Nanobody variants against a bacterial DUF4325 protein

How does a binder grip a surface where greasy and charged side chains sit shoulder to shoulder? That is the problem at this site on a bacterial DUF4325 domain-containing protein. Its helices and loops present hydrophobic groups that favor burial, right beside lysines and acids that need either water or a polar partner.

Here is the target: MSKIDISKDFSEYPAGRYRVDGEYSGEVFREDLLVPNLLKSDVVEIVFDGSMGYGSSFLEEAFGGLVRLGKFTKEILHQKLSLKYKEDPYLIEEVWHYIDSAKVQA

And here is our starting nanobody: QVQLQESGGGLVQPGGSLRLSCAASGFTFSSHWMYWVRQAPEKGLEWVSTITHDDRGTYYKDSVKGRFTVSRDNAKNTLYLQMNSLKPEDAAQYYCAKEEGVLGIEYITSDSRGQGTQVTVSS

Structure prediction before any mutation:
């Protein structure tokens, strides 16, 4: 089991979709933190509390992007990801929506 | 059937370098992401590095980032791990492994990896 605390391990101000948008974008979070932790551990806990908010482009690229890689199915991600956000549990539902609706990119 | 043969291990001093190779056969090598994993005595299997099928993406365990480089030659069906600045904690049996359709160390079995090659770092 591994843990990512977004505010401490990444940024209090995550923003943007792609690496070209900034170093705290969804693509950077996915590639530099999410994928390595999913590779090394059977369960990855992600704590959203402590950041100043999350845009949809960040969340969709980070989490929907996992499915688009073609190596993480939504079924597997439901088993491997533990998403925690005490201050805004509705955001967790939005994140699962991005995972559940994403398609493998050809 | 999947066949993976690791080589290039040996005994080195701290700070030394080794280059591991993995010869692959029995599957379409260029269609699969590949892993390097390692196992120290009395420890579980530990993820080290992963490379995409087209070698455009590489991923590393934090403790080896900047010291190790994974690469592949799809024309030769060979996976490589260049290990620089070796430390005693890097000593382990190293295995290459084929991804099994989904990513994660928990999906790596004896059927998806070779027999391994030993890396020993003497103080």
């Amino acid at each position: 089991m591994s843990k990512i605390d977004i505010s401490k391990d990444f940024s209090e101000y995550p923003a943007g979709r792609y690496r070209v948008d900034g170093e705290y974008s969804g693509e950077v979070f996915r590639e530099d933190l999410l994928v390595p932790n999913l590779l090394k551990s059977d369960v990855v806990e992600i704590v959203f509390d402590g950041s100043m908010g999350y845009g949809s482009s960040f969340l969709e690229e980070a989490f929907g992007g996992l499915v688009r890689l073609g190596k993480f199915t939504k079924e597997i991600l439901h088993q491997k990801l533990s998403l925690k956000y005490k201050e805004d549990p509705y955001l967790i539902e939005e994140v699962w929506h991005y995972i559940d609706s994403a398609k493998v990119q050809a | 059937q999947v066949q993976l043969q690791e080589s290039g291990g040996g005994l080195v001093q701290p700070g030394g370098s080794l280059r591991l190779s993995c010869a692959a056969s029995g599957f379409t090598f260029s269609s699969h992401w590949m892993y390097w994993v390692r196992q120290a005595p009395e420890k579980g299997l530990e993820w080290v590095s992963t490379i995409t099928h087209d070698d455009r993406g590489t991923y590393y365990k934090d403790s080896v980032k900047g010291r190790f480089t994974v690469s592949r030659d799809n024309a030769k069906n060979t996976l490589y791990l260049q290990m620089n600045s070796l430390k005693p904690e890097d000593a382990a049996q190293y295995y290459c492994a084929k991804e099994e359709g989904v990513l994660g160390i928990e999906y790596i079995t004896s059927d998806s990896r070779g027999q391994g090659t030993q890396v020993t770092v003497s103080s």

Residues are numbered sequentially along each chain, without an antibody scheme. Every structure and binding change here comes from a computer model judging predicted interfaces, not from measurement.

At the outset, the binder's W47, T50, Y59 and L103 gather around the target's L39. Its CDR3 loop makes backbone hydrogen bonds to the target's L39 and K71, and salt bridges to K71 and K80. Each step changes the binder and is compared with the baseline, the best design so far.

We begin with Y107T, in CDR3, where the tyrosine grazes the target's I76 and Q79. The swap is predicted to be very harmful. No reliable pose emerges, so we can only infer that a short threonine cannot supply whatever support the ring gives.

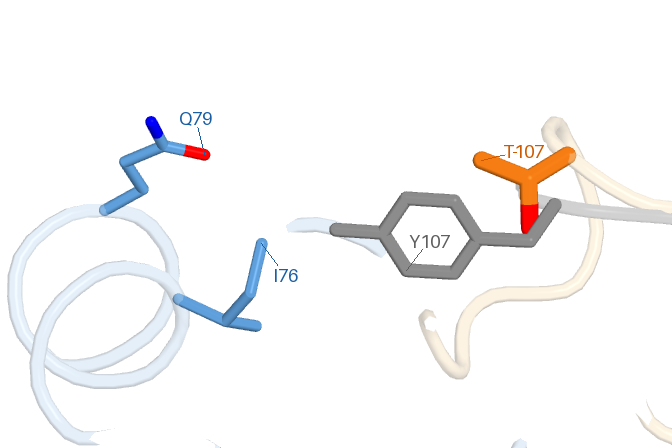
Y107T overlaid on the baseline pose, with the old side chain gray, the new one orange, and target residues I76 and Q79 blue. Each close-up shows one of several predicted models, with close polar atoms joined by dashes; the text goes by what most predictions agree on, which may be fewer bonds.

The next step pairs V102I with Y107F. The valine rests against the target's I76, while the tyrosine brushes I76 and Q79. The modelled interface deteriorates sharply. The binder cannot be placed with confidence, and this step alone cannot divide the blame between the swaps.

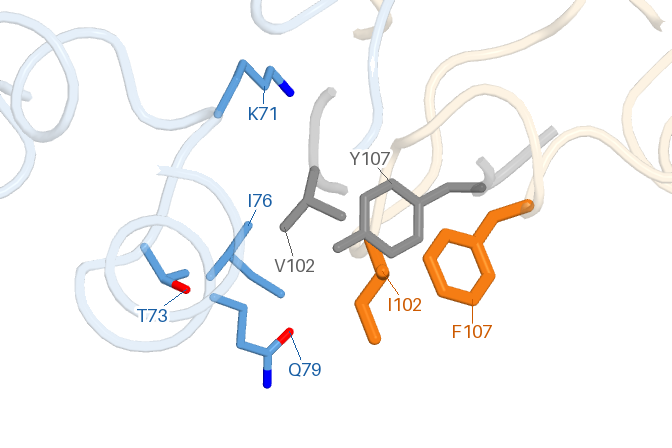
V102I and Y107F overlaid on the baseline pose, near target K71, T73, I76 and Q79.

Now take G57T, in CDR2, where the glycine has no lasting contact with the target. The predicted effect is positive, and T57 joins the baseline. The threonine just reaches the target's E31. That small contact may help, or replacing a flexible glycine may steady the loop.

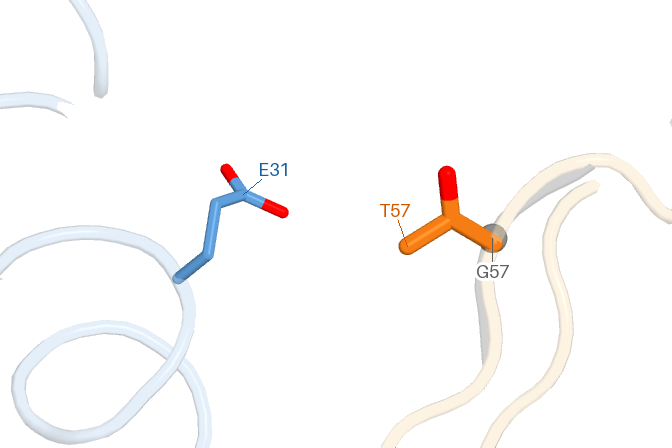
G57T beside target E31.

Next comes Y107F by itself, at a tyrosine that now lightly touches the target's I76 and K80. The swap is computed to be strongly unfavorable, and the pose becomes uncertain. Only a hydroxyl is lost, so it seems to matter in this background, although the contacts do not show why.

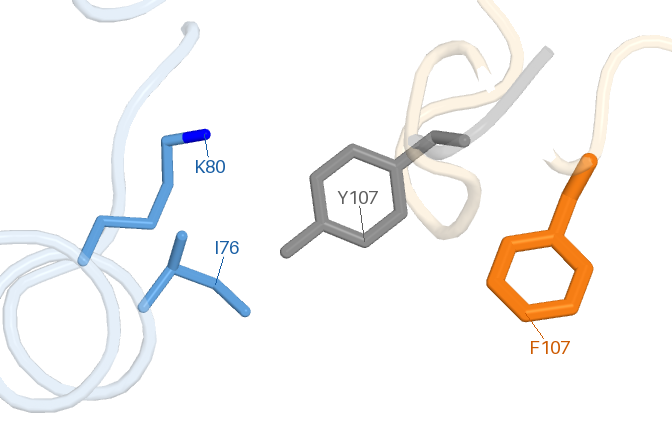
Y107F overlaid on the baseline pose, with target I76 and K80.

G104Q puts a side chain on a CDR3 glycine that skims the target's L38 and L39. This variant is predicted to bind far more weakly, with no dependable pose. The glycine lies between the binder's L103 and I105, both hydrogen-bonded to the target's backbone, so a glutamine may crowd or distort that stretch.

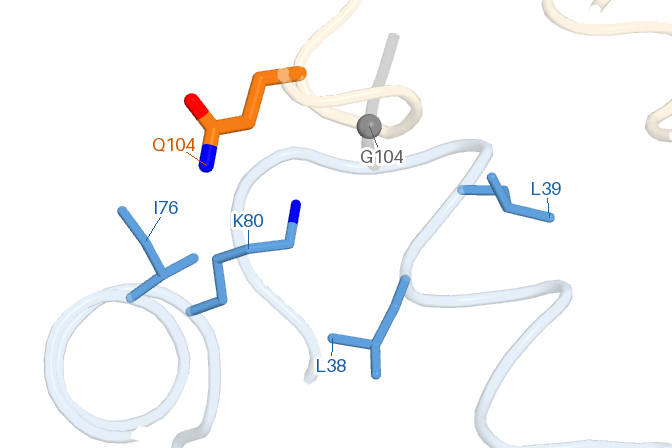
G104Q overlaid on the baseline pose, among target L38, L39, I76 and K80.

Over in CDR1, Y35I replaces a tyrosine in glancing contact with the target's L39. The predicted effect is strongly negative. We have no trustworthy structure to inspect, but a shorter, branched side chain may fill the space beside that leucine poorly.

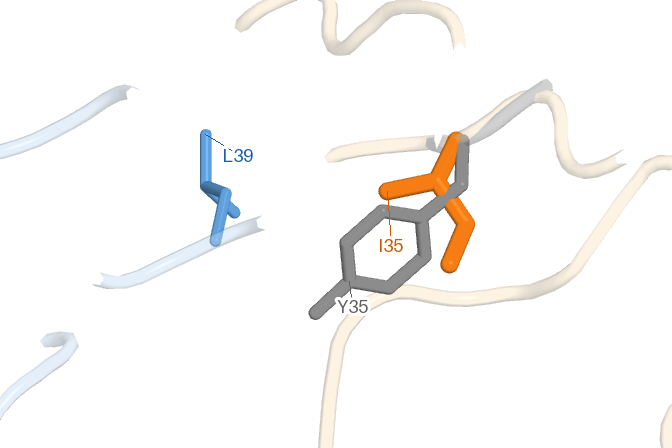
Y35I overlaid on the baseline pose, next to target L39.

S110E changes a CDR3 serine that makes no regular contact with the target. The modelled interface improves, and we carry E110 forward with T57. The glutamate finds no steady partner either, so contacts do not explain the gain. Longer-range attraction to this lysine-rich site is one possibility.

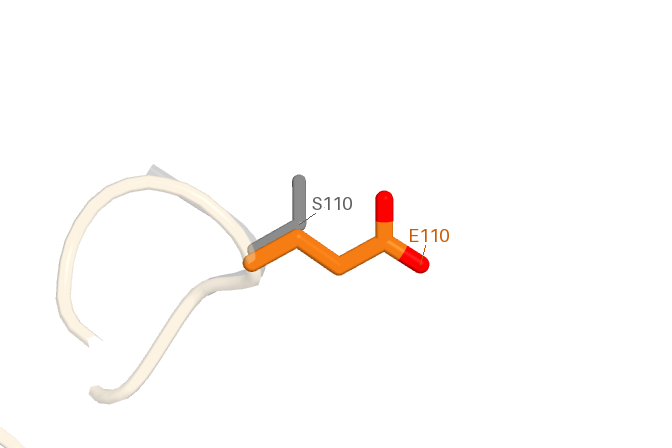
S110E, with no target residue close enough to draw.

With Y107R, the ring at the fringe of the target's I76 and K80 becomes a flexible, positively charged side chain. This is predicted to be severely harmful, and no convincing pose results. Repulsion from K80 could contribute, but neutral replacements have also fared badly, so losing the tyrosine may be enough.

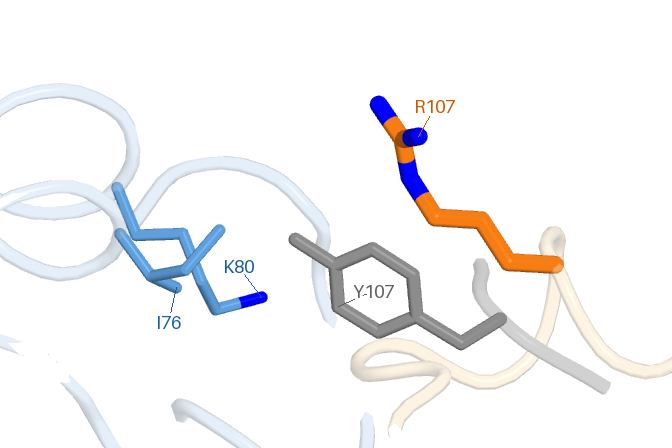
Y107R overlaid on the baseline pose, near target I76 and K80.

Now consider Y59K together with G101Y. The CDR2 tyrosine hydrogen-bonds to the target's E31 and lies against E31, V35, P36 and L39, while the CDR3 glycine grazes the target's G70 and K71. The pair is computed to be highly unfavorable, leaving the binder's placement in doubt. Losing a broad aromatic contact is a plausible cause, but so is new bulk at position 101.

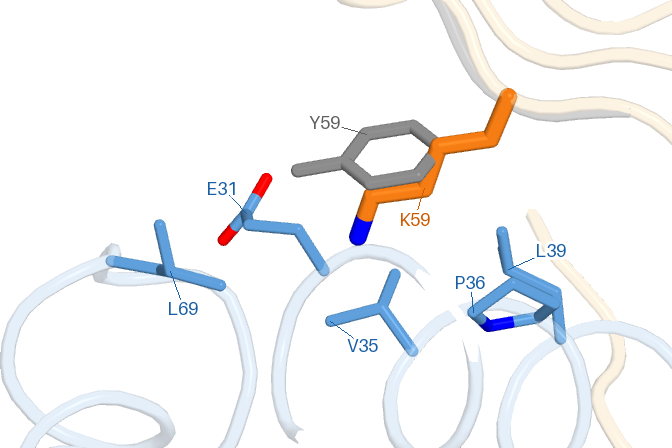
Y59K overlaid on the baseline pose, with target E31, V35, P36, L39 and L69.

I105F alters a CDR3 residue that leans on the target's K40 and makes a backbone hydrogen bond with L39. The modelled interface deteriorates badly, and the pose is unreliable. Phenylalanine has the same backbone groups, which suggests that side-chain shape matters for seating this segment.

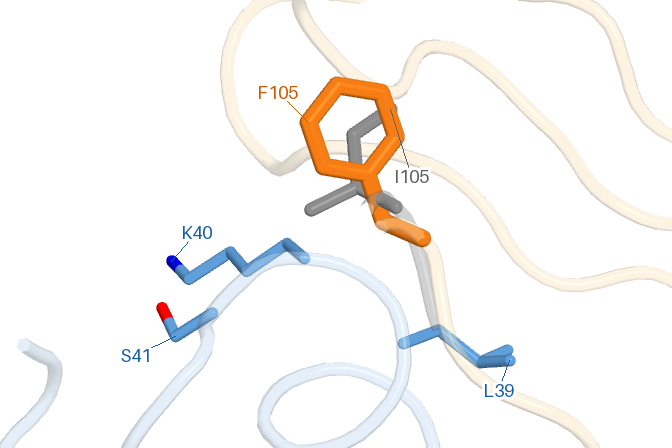
I105F with target L39, K40 and S41.

G104W puts tryptophan at the glycine that brushes the target's L38 and L39. The variant is predicted to bind much more weakly. No clear pose emerges, and as with glutamine, the likely difficulty is too little room or a backbone shape that suits glycine.

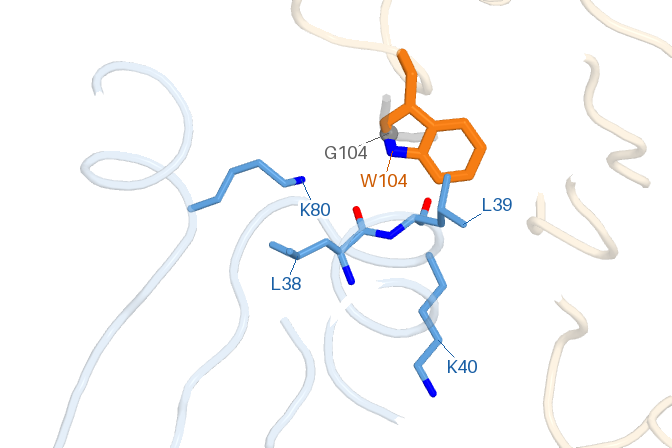
G104W overlaid on the baseline pose, among target L38, L39, K40 and K80.

The next step combines E99D and G104L in CDR3. The glutamate forms a salt bridge with the target's K71, and the glycine sits lightly against L38 and L39. The predicted effect is negative, and large. The aspartate keeps the salt bridge, and the leucine settles against the target's F72, I76 and K80. But the binder's I105 loses both its hydrogen bond to L39 and its contact with K40, and its E106 comes away from the target's D42. The new packing apparently costs the loop its seating, though neither swap is tested alone.

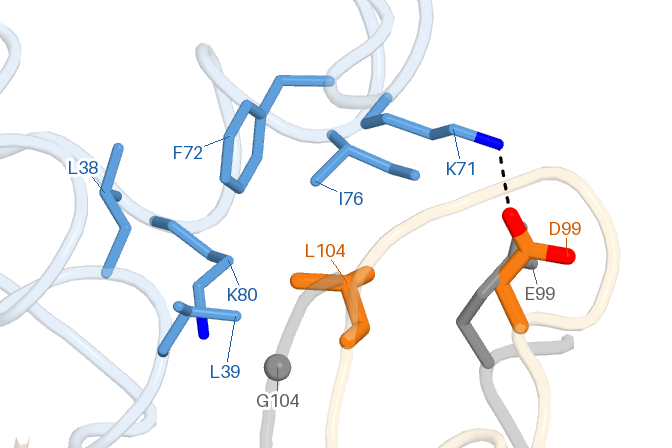
G104L and E99D with target L38, L39, K71, F72, I76 and K80.

Now Y107F comes paired with D111E, also in CDR3. The tyrosine skims the target's I76 and K80, and the aspartate has no steady contact. Together they are predicted to be helpful, and both enter the baseline. F107 sits snugly against I76, while E111 finds no lasting target partner. Remember that Y107F was strongly unfavorable earlier. The binder now has both E110 and E111, which may shift the loop to suit the nonpolar ring, but we cannot credit any single swap.

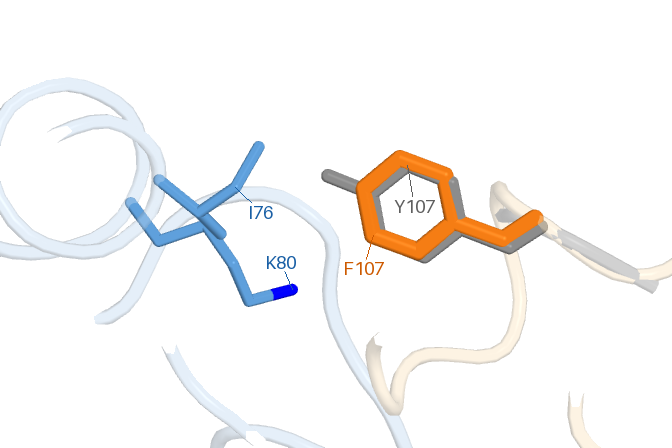
Y107F beside target I76 and K80.

I105D places an acid where isoleucine rests on the target's K40 and bonds to the backbone of L39. The swap is computed to be very unfavorable, with no credible pose. A nearby lysine does not guarantee a salt bridge. The isoleucine may instead be fitting against the lysine's hydrocarbon stem, in a way that neither aspartate nor phenylalanine matches.

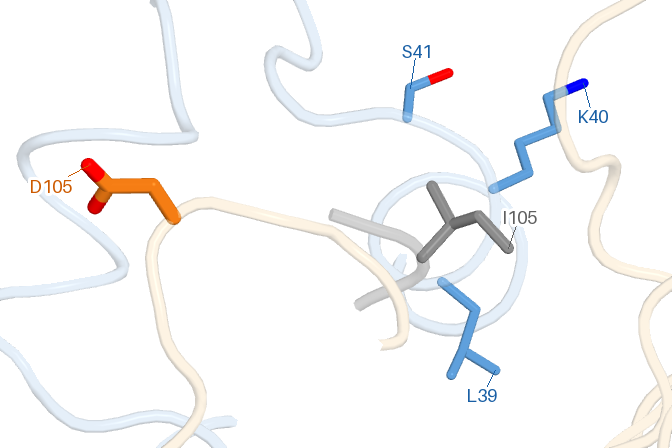
I105D overlaid on the baseline pose, with target L39, K40 and S41.

E99A exchanges the glutamate paired with the target's K71 for alanine. The modelled interface deteriorates greatly. The alanine has no stable contact, the binder's L103 loses its backbone bond to K71, and its F107 leaves the target's I76. The binder's Y59 gains a hydrogen bond to K71, evidently too little to compensate. The salt bridge probably helps keep the wider interface aligned.

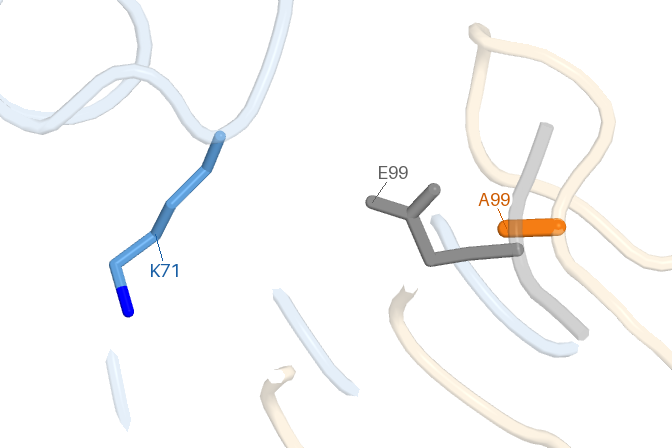
E99A with target K71.

Back in CDR1, Y35F changes a tyrosine that by now presses against the target's L39. This variant is predicted to bind more weakly. The phenylalanine keeps that contact, so the hydroxyl seems to contribute something the target contacts do not reveal.

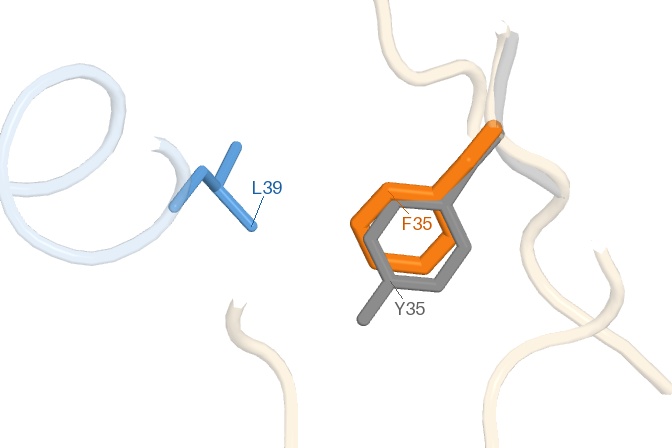
Y35F next to target L39.

Y35G takes the same tyrosine, lying against the target's L39, down to glycine. The predicted effect is heavily negative, and the binder has no well-defined placement. Taken with isoleucine and phenylalanine, this suggests that the ring does most of the work here and the hydroxyl adds to it.

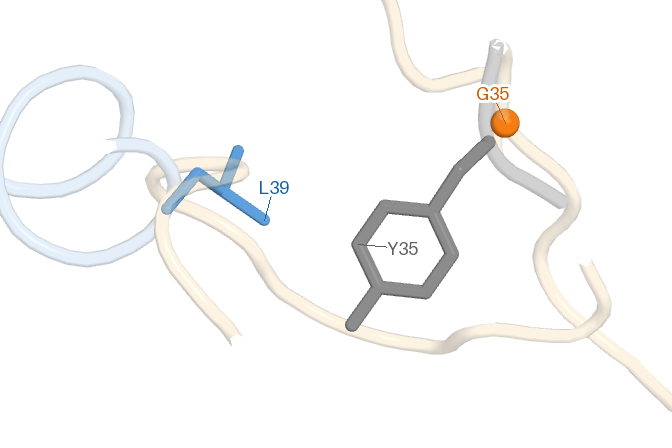
Y35G overlaid on the baseline pose, beside target L39.

In CDR2, T50E replaces a threonine that also sits against the target's L39. The swap is predicted to be highly harmful. Without a reliable pose the reason is an inference, but burying a longer, charged side chain beside a leucine is usually costly.

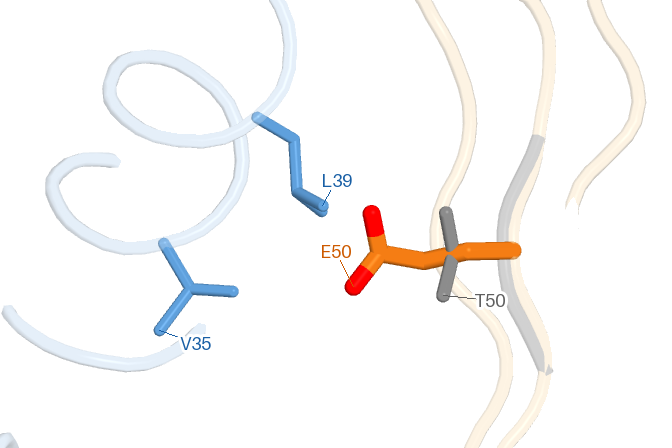
T50E overlaid on the baseline pose, near target V35 and L39.

F107M trades the ring resting on the target's I76 for a flexible thioether. It is computed to be unfavorable. Methionine only grazes I76, which suggests that a flat, rigid ring fits this version of the loop better.

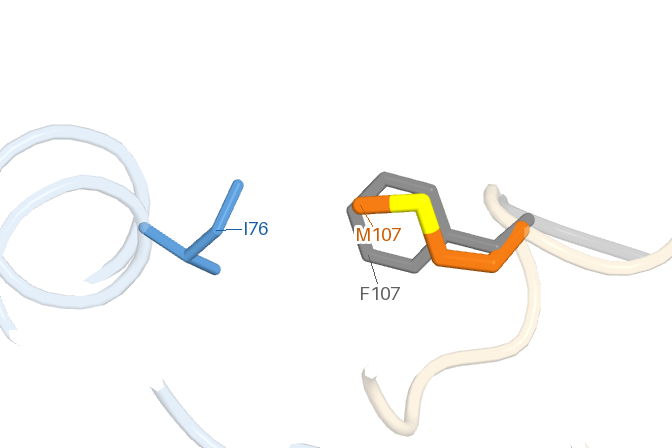
F107M beside target I76.

The best design overall therefore carries G57T, Y107F, S110E and D111E, and it is predicted to bind far more tightly than the start.

Its sequence is: QVQLQESGGGLVQPGGSLRLSCAASGFTFSSHWMYWVRQAPEKGLEWVSTITHDDRTTYYKDSVKGRFTVSRDNAKNTLYLQMNSLKPEDAAQYYCAKEEGVLGIEFITEESRGQGTQVTVSS

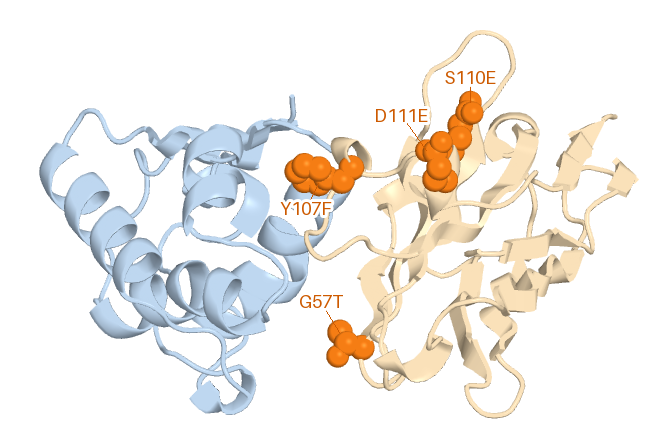
The whole final complex, with the target pale blue, the binder pale orange, and side chains that differ from the start as orange spheres.

So what does this target want? The predictions favor an uncharged, largely aromatic cradle for its L39, built from the binder's Y35, W47, T50, Y59 and L103, with Y59 also hydrogen-bonding to the target's E31. Tyrosine does best among the residues tried at 35. They also favor acids facing the target's lysines: E99 at K71, where the binder's W33 lies too, and E106 at K80.

In CDR3, they favor glycine at 104 and isoleucine at 105, preserving the backbone bonds on either side of the glycine, with V102 and a ring at 107 covering the target's I76. Phenylalanine is favored at 107 only in the design that also has E110 and E111. At the edge of the site, threonine is preferred to glycine at binder position 57.

What the predictions discourage is bulk at 104, an acid at 50 or 105, a ring at 105, and the loss of the acid at 99 or the rings at 35 and 107. Even a residue that scarcely touches this target may be hard to replace.